Biochemist: The target is an ArsR family transcriptional regulator from Aerococcaceae: MAEYECLEEQVISTECERLKEVMDPDQLAAQAALFKVLGDLNRVKIMHVLTVYERLCVYEISRLIDATVATTSHHLITLRKHGIIRSEKEGKHVIYSLDSQLVSKFIDLANRMRGRCPKCGKIHEC

The starting minibinder is: GPSEDEKEEALVVLEGIIQMKQKEGKVDEKELEEQEQKAVNALLKKEVENMYKEAKDEIEKKVLAVTLKYMDAN

Modelled complex:
């Protein structure tokens, strides 16, 4: 095998400037914040039940995820604030749903990523 | 005062408590429509206070405290 050779400092400096134009720091920070929002068990549970049932009120969500209404409310506001779910008033009730099919597709991919091939132990290689 | 997010959070908690009481058969939709708003608010405040005393989770405690603060201001 060829031995790894580090880039020269001049090449690194040039590529750093180019990467600043492609890697928008604000967009990367928003992506990191999104991952923090998704990295909570109750919020993952909420996203999963909304994939299955599509439209639920806060009480129904709290019962389905086995959490209190207060805890559920907290996570719903966090998810709505970050664009993961949306809400609509229907009469006296607020109804929650996933914001788009993109969110449900992401949940499916994330679920598939937790599985590993029993032959090689790598994600999605068999 | 509470932020707009905290106000929304409190309102969601109050709605959830009403729905819970309706499903438990302790309050029906017709009775709620016929009750004075003050009587409904007193019931909700008592329930939020009880939930606060029983709460062990830190998130739940904070949300319920915000809910009580919202109710005292409104």
């Amino acid at each position: 095998m060829a031995e790894y050779e580090c880039l020269e400092e001049q090449v690194i400096s040039t590529e750093c400037e180019r990467l600043k134009e492609v890697m928008d720091p604000d967009q990367l920070a928003a992506q990191a914040a999104l991952f923090k929002v998704l990295g909570d068990l109750n919020r993952v549970k909420i996203m999963h039940v909304l994939t299955v049932y599509e439209r639920l009120c806060v009480y129904e969500i709290s019962r389905l995820i086995d959490a209190t209404v207060a805890t559920t409310s907290h996570h719903l506001i966090t998810l709505r604030k970050h664009g993961i779910i949306r809400s609509e008033k229907e009469g006296k009730h607020v109804i929650y749903s996933l914001d788009s099919q993109l969110v449900s597709k992401f949940i499916d991919l994330a679920n598939r990523m937790r599985g590993r091939c029993p032959k090689c132990g790598k994600i999605h290689e068999c | 005062g509470p932020s707009e997010d905290e106000k929304e959070e409190a309102l969601v908690v109050l709605e959830g408590i009403i729905q819970m009481k309706q499903k438990e058969g302790k309050v029906d939709e017709k009775e709620l429509e016929e009750q004075e708003q003050k009587a409904v608010n007193a019931l909700l405040k008592k329930e939020v206070e009880n939930m606060y005393k029983e709460a062990k989770d830190e998130i739940e405690k904070k949300v319920l405290a915000v809910t009580l603060k919202y109710m005292d201001a409104n």

Structural biologist: All structures and outcomes here are computed rather than measured, with each effect drawn from comparing predicted interfaces.

Biochemist: What do the binder mutations Glu33Lys and Glu36Gln do?

Structural biologist: The variant greatly underperforms the start in silico and has no reliable pose. Loop residue Glu33 forms a salt bridge with target Lys92, which a lysine would probably repel. Glu36 has no steady contact, though its replacement may also matter.

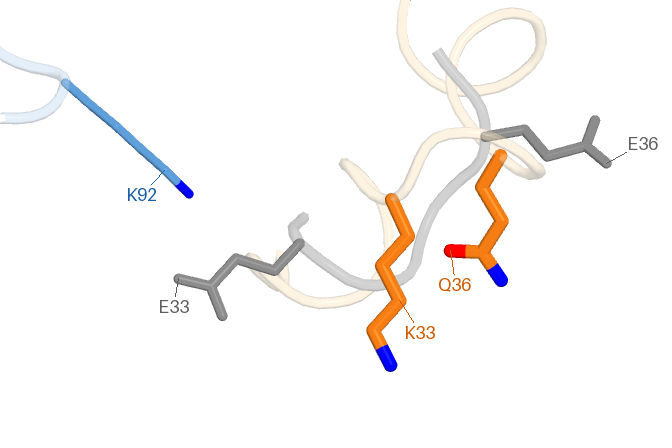
Glu33Lys and Glu36Gln are overlaid on the earlier pose near target Lys92, with old side chains gray, new ones orange and target residues blue. These views use one predicted model apiece and draw its polar contacts as dashes; a bond that most other predictions lack is treated as absent in the text.

Biochemist: What about Val13Phe with Lys45Arg?

Structural biologist: This outperforms the start in silico and becomes the running best. In binder helix 1, Val13 touches only target Ala70, whereas phenylalanine also reaches Val69, plausibly covering that hydrophobic patch better. Position 45 has no steady contact either way. Both mutations carry forward.

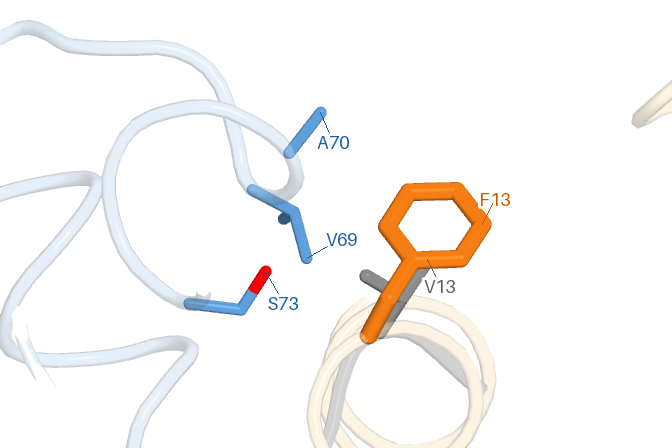
Val13Phe is shown with target Val69, Ala70 and Ser73.

Biochemist: And Val12Ile with Lys62Glu?

Structural biologist: It underperforms the running best in silico. Ile12 keeps valine's contacts with target Ser73 and Ile77 and adds Val58, while position 62 still only grazes target His74. The contacts don't explain the decline.

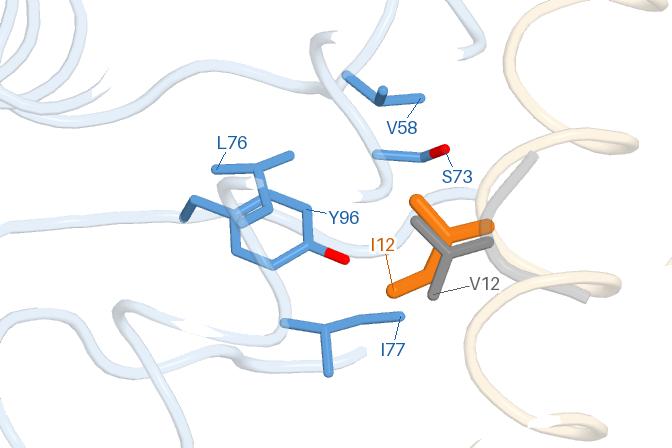
Val12Ile appears among target Val58, Ser73, Leu76, Ile77 and Tyr96.

Biochemist: How do Phe13Val and Ile59Pro fare?

Structural biologist: They underperform by a wide margin in silico, leaving the binder's placement uncertain. The ring against target Val69 and Ala70 goes, as does the isoleucine against target His74. Since the start docks with Val13, I suspect proline disturbs binder helix 3.

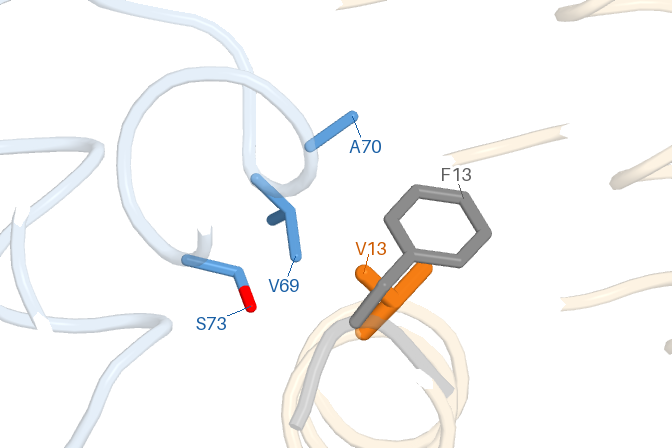
Phe13Val is drawn beside target Val69, Ala70 and Ser73.

Biochemist: What happens with Val12Phe and Glu29Ile?

Structural biologist: In silico, the pair underperforms. Phe12 keeps target Ile77 but trades Ser73 for Arg80 and Tyr96, and binder Gln19 loses its hydrogen bond to the backbone of target Tyr59. The larger side chain may displace helix 1. Loop position 29 gains no steady contact.

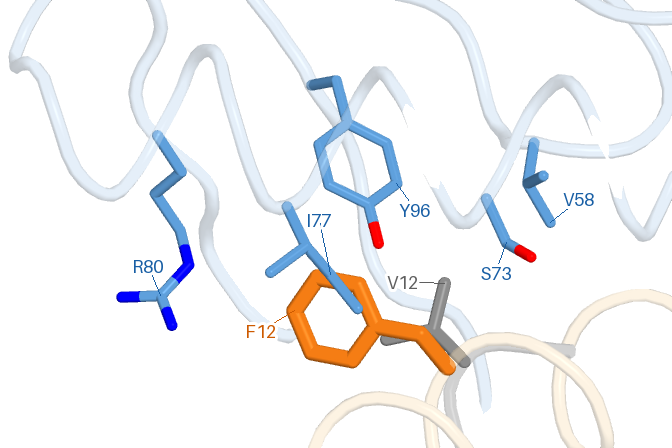
Val12Phe is shown with target Val58, Ser73, Ile77, Arg80 and Tyr96.

Biochemist: And Glu9Leu with Ile59Asn?

Structural biologist: This variant underperforms in silico. Leu9 rests against target Ser73 and Ile77 but cannot make glutamate's hydrogen bond to His74. Binder positions 59 and 63 also lose their packing against that histidine, so leaving it uncovered is a likely cost.

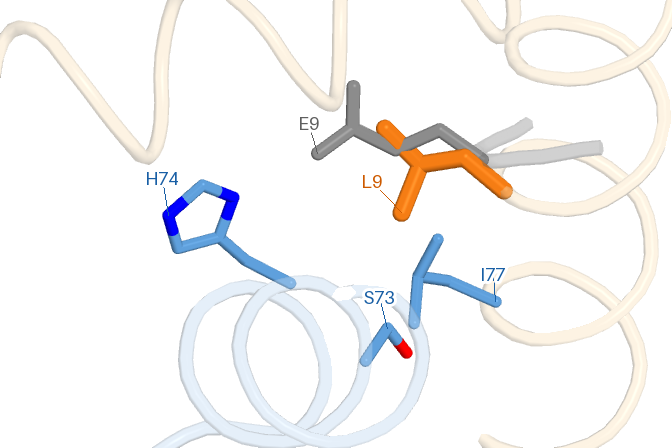
Glu9Leu appears beside target Ser73, His74 and Ile77.

Biochemist: What comes of Asp5Leu and Val63Ala?

Structural biologist: They heavily underperform in silico, and no dependable pose emerges. Leucine cannot reproduce Asp5's salt bridge to target Lys81, and alanine offers less surface than Val63 to target Ala70 and His74. Either loss could be responsible.

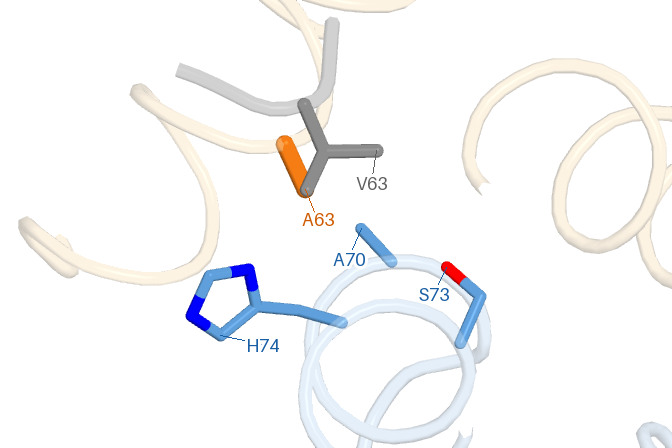
Val63Ala is drawn with target Ala70, Ser73 and His74.

Biochemist: How about Val12Ile with Met51Lys?

Structural biologist: In silico it falls far short, underperforming the running best with no trustworthy pose. Val12 lies against target Ser73 and Ile77, where extra bulk may fit poorly. Met51 has no steady target contact, so a charge there might instead unsettle the binder's fold around helix 2.

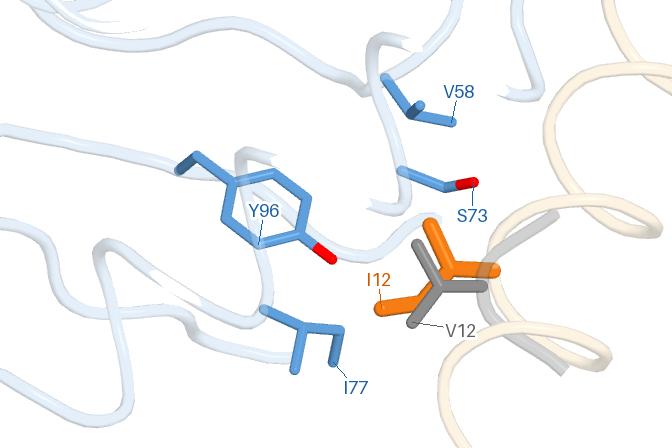
Val12Ile is shown near target Val58, Ser73, Ile77 and Tyr96.

Biochemist: And Phe13Val with Glu60Phe?

Structural biologist: The combination greatly underperforms in silico and cannot be placed with confidence. Glu60 hydrogen-bonds to target Thr68 and touches Ala70. Phenylalanine's side chain cannot make that bond, but the ring at binder position 13 goes too, so the effects are inseparable.

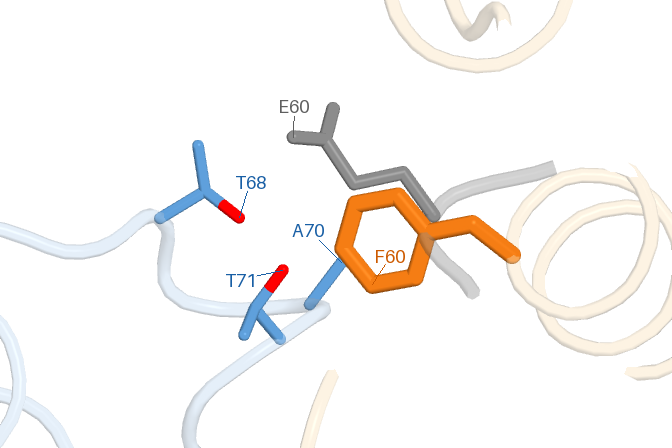
Glu60Phe is overlaid on the earlier pose beside target Thr68, Ala70 and Thr71.

Biochemist: What do Ile17Leu and Glu29Thr do?

Structural biologist: Together they outperform the running best in silico, and both are kept. Leu17 only brushes target Val69, which Ile17 packs against, while Thr29 gains a backbone hydrogen bond with target Lys92. Binder Glu15 adds a hydrogen bond to target His93, although binder Gln19 loses one to target Tyr59. The gains may outweigh the losses, but neither mutation is isolated.

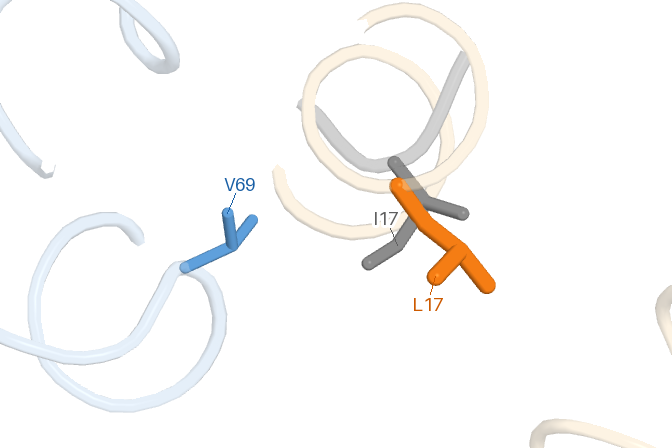
Ile17Leu appears next to target Val69.

Biochemist: What about Glu9Trp and Phe13Ser?

Structural biologist: These underperform the new running best sharply in silico. Trp9 lies against target His74 and Ile77 without glutamate's hydrogen bond. Ser13 hydrogen-bonds to target Ser73 but gives up Val69 and Ala70, and binder Glu60 loses its bond to target Thr68. Exchanging polar and hydrophobic character at these sites seems a poor match.

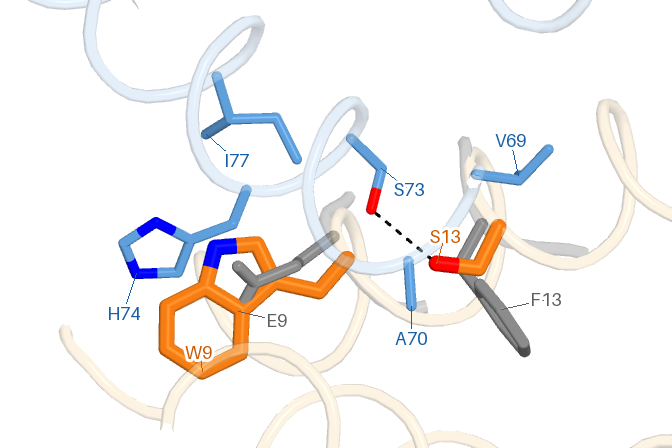
Glu9Trp and Phe13Ser are shown with target Val69, Ala70, Ser73, His74 and Ile77.

Biochemist: And Met20Leu with Val63His?

Structural biologist: The variant underperforms severely in silico, with its pose unresolved. Met20 leans on target Tyr59, and Val63 on target Ala70 and His74. Branched leucine may fit the tyrosine less well, or the larger, polar histidine may crowd valine's site.

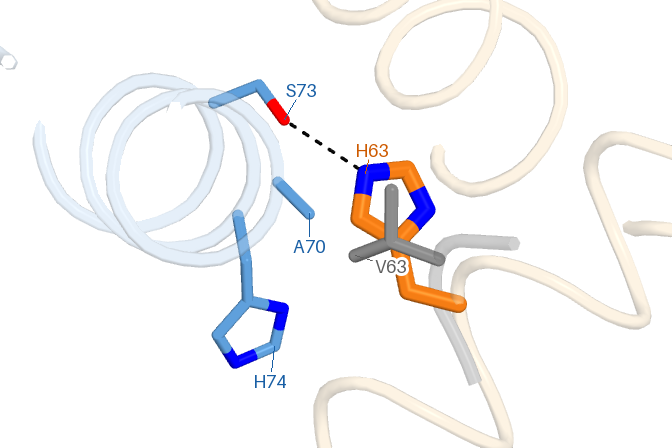
Val63His is drawn beside target Ala70, Ser73 and His74.

Biochemist: How do Phe13His and Ile59Phe compare?

Structural biologist: They underperform by a large margin in silico, and no convincing complex forms. Histidine is probably too polar to replace Phe13 on target Val69 and Ala70, while phenylalanine may be too bulky where Ile59 meets target His74.

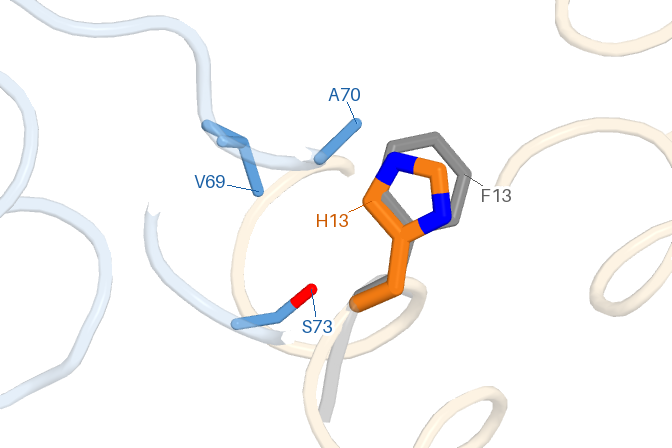
Phe13His appears with target Val69, Ala70 and Ser73.

Biochemist: What happens with Val12Ile and Ile59Asp?

Structural biologist: In silico, this pair greatly underperforms. The contacts give no explanation: position 12 still meets target Val58, Ser73 and Ile77, and position 59 still meets target His74. Partly burying a charge in place of Ile59 could be costly.

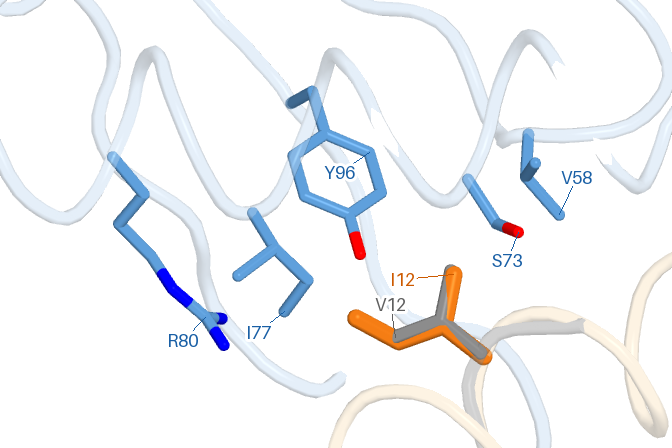
Val12Ile is shown among target Val58, Ser73, Ile77, Arg80 and Tyr96.

Biochemist: And Glu8Trp with Phe13Tyr?

Structural biologist: It underperforms in silico. Trp8 touches target Ile77, Arg80 and Val94 but forfeits glutamate's salt bridge to Arg80. Tyr13 retains target Val69 and Ala70, so the lost charge pair is the more visible suspect, though the added hydroxyl may contribute.

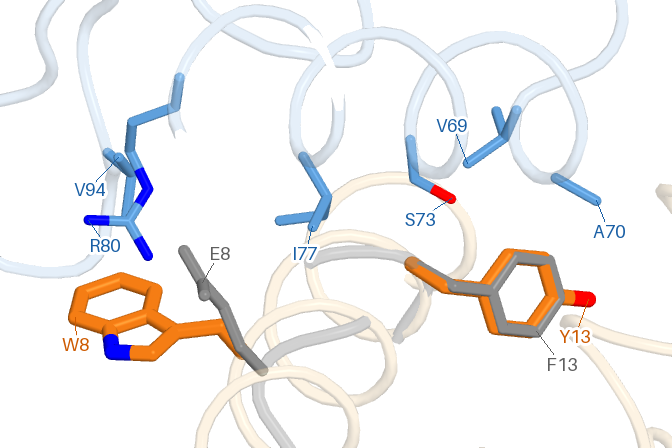
Glu8Trp and Phe13Tyr are drawn with target Val69, Ala70, Ser73, Ile77, Arg80 and Val94.

Biochemist: What about Glu6Asp with Lys62Gly?

Structural biologist: This variant outperforms the running best in silico, so both mutations stay. Position 6 has no steady contact before or after, and glycine removes Lys62's glancing touch on target His74. Binder Phe13 gains a backbone hydrogen bond with target Ser73, perhaps through subtle repositioning, but the mutated residues' own contacts don't explain the gain.

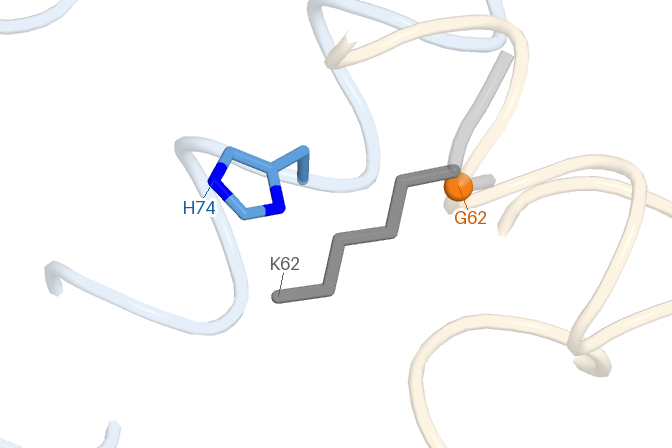
Lys62Gly appears near target His74.

Biochemist: Which design is best overall?

Structural biologist: The one carrying Glu6Asp, Val13Phe, Ile17Leu, Glu29Thr, Lys45Arg and Lys62Gly: GPSEDDKEEALVFLEGLIQMKQKEGKVDTKELEEQEQKAVNALLRKEVENMYKEAKDEIEKGVLAVTLKYMDAN

It far outperforms the start in silico, and its interface is predicted with confidence.

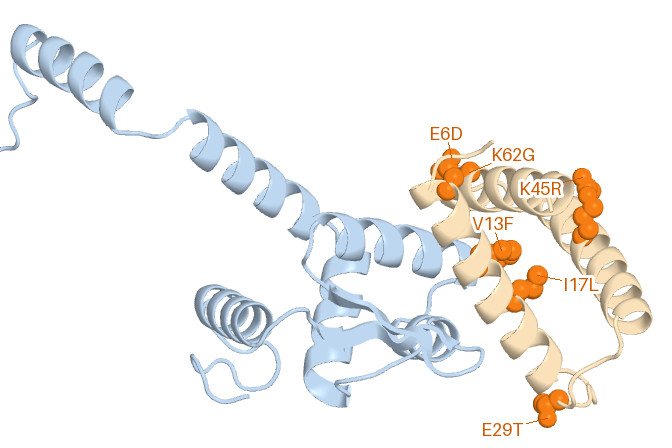
The final complex shows the target in pale blue and the binder in pale orange, with side chains changed from the start as orange spheres.

Biochemist: So what does this target want from a binder?

Structural biologist: The mutations come in pairs, so single-site preferences are inferences. In binder helix 1, the predictions favor acidic residues beside a hydrophobic center. Asp5 and Glu8 pair with the target's basic Arg80 and Lys81 patch, and Glu9 hydrogen-bonds to target His74. A compact Val12 fits against target Val58 and Ser73, while a nonpolar aromatic Phe13 covers target Val69 and Ala70. Further along, Glu15 hydrogen-bonds to target His93 and Val94, and binder Gln19, Met20 and Lys23 lie against target Tyr59.

In helix 3, they favor aliphatic Ile59 and Val63 against target His74, with Glu60 hydrogen-bonding to target Thr68. They disfavor variants that replace those interface acids with hydrophobic residues, reverse the charge at binder position 33, enlarge Val12, make Phe13 smaller or more polar, resize Val63, or put proline, an aromatic ring or a polar side chain at position 59.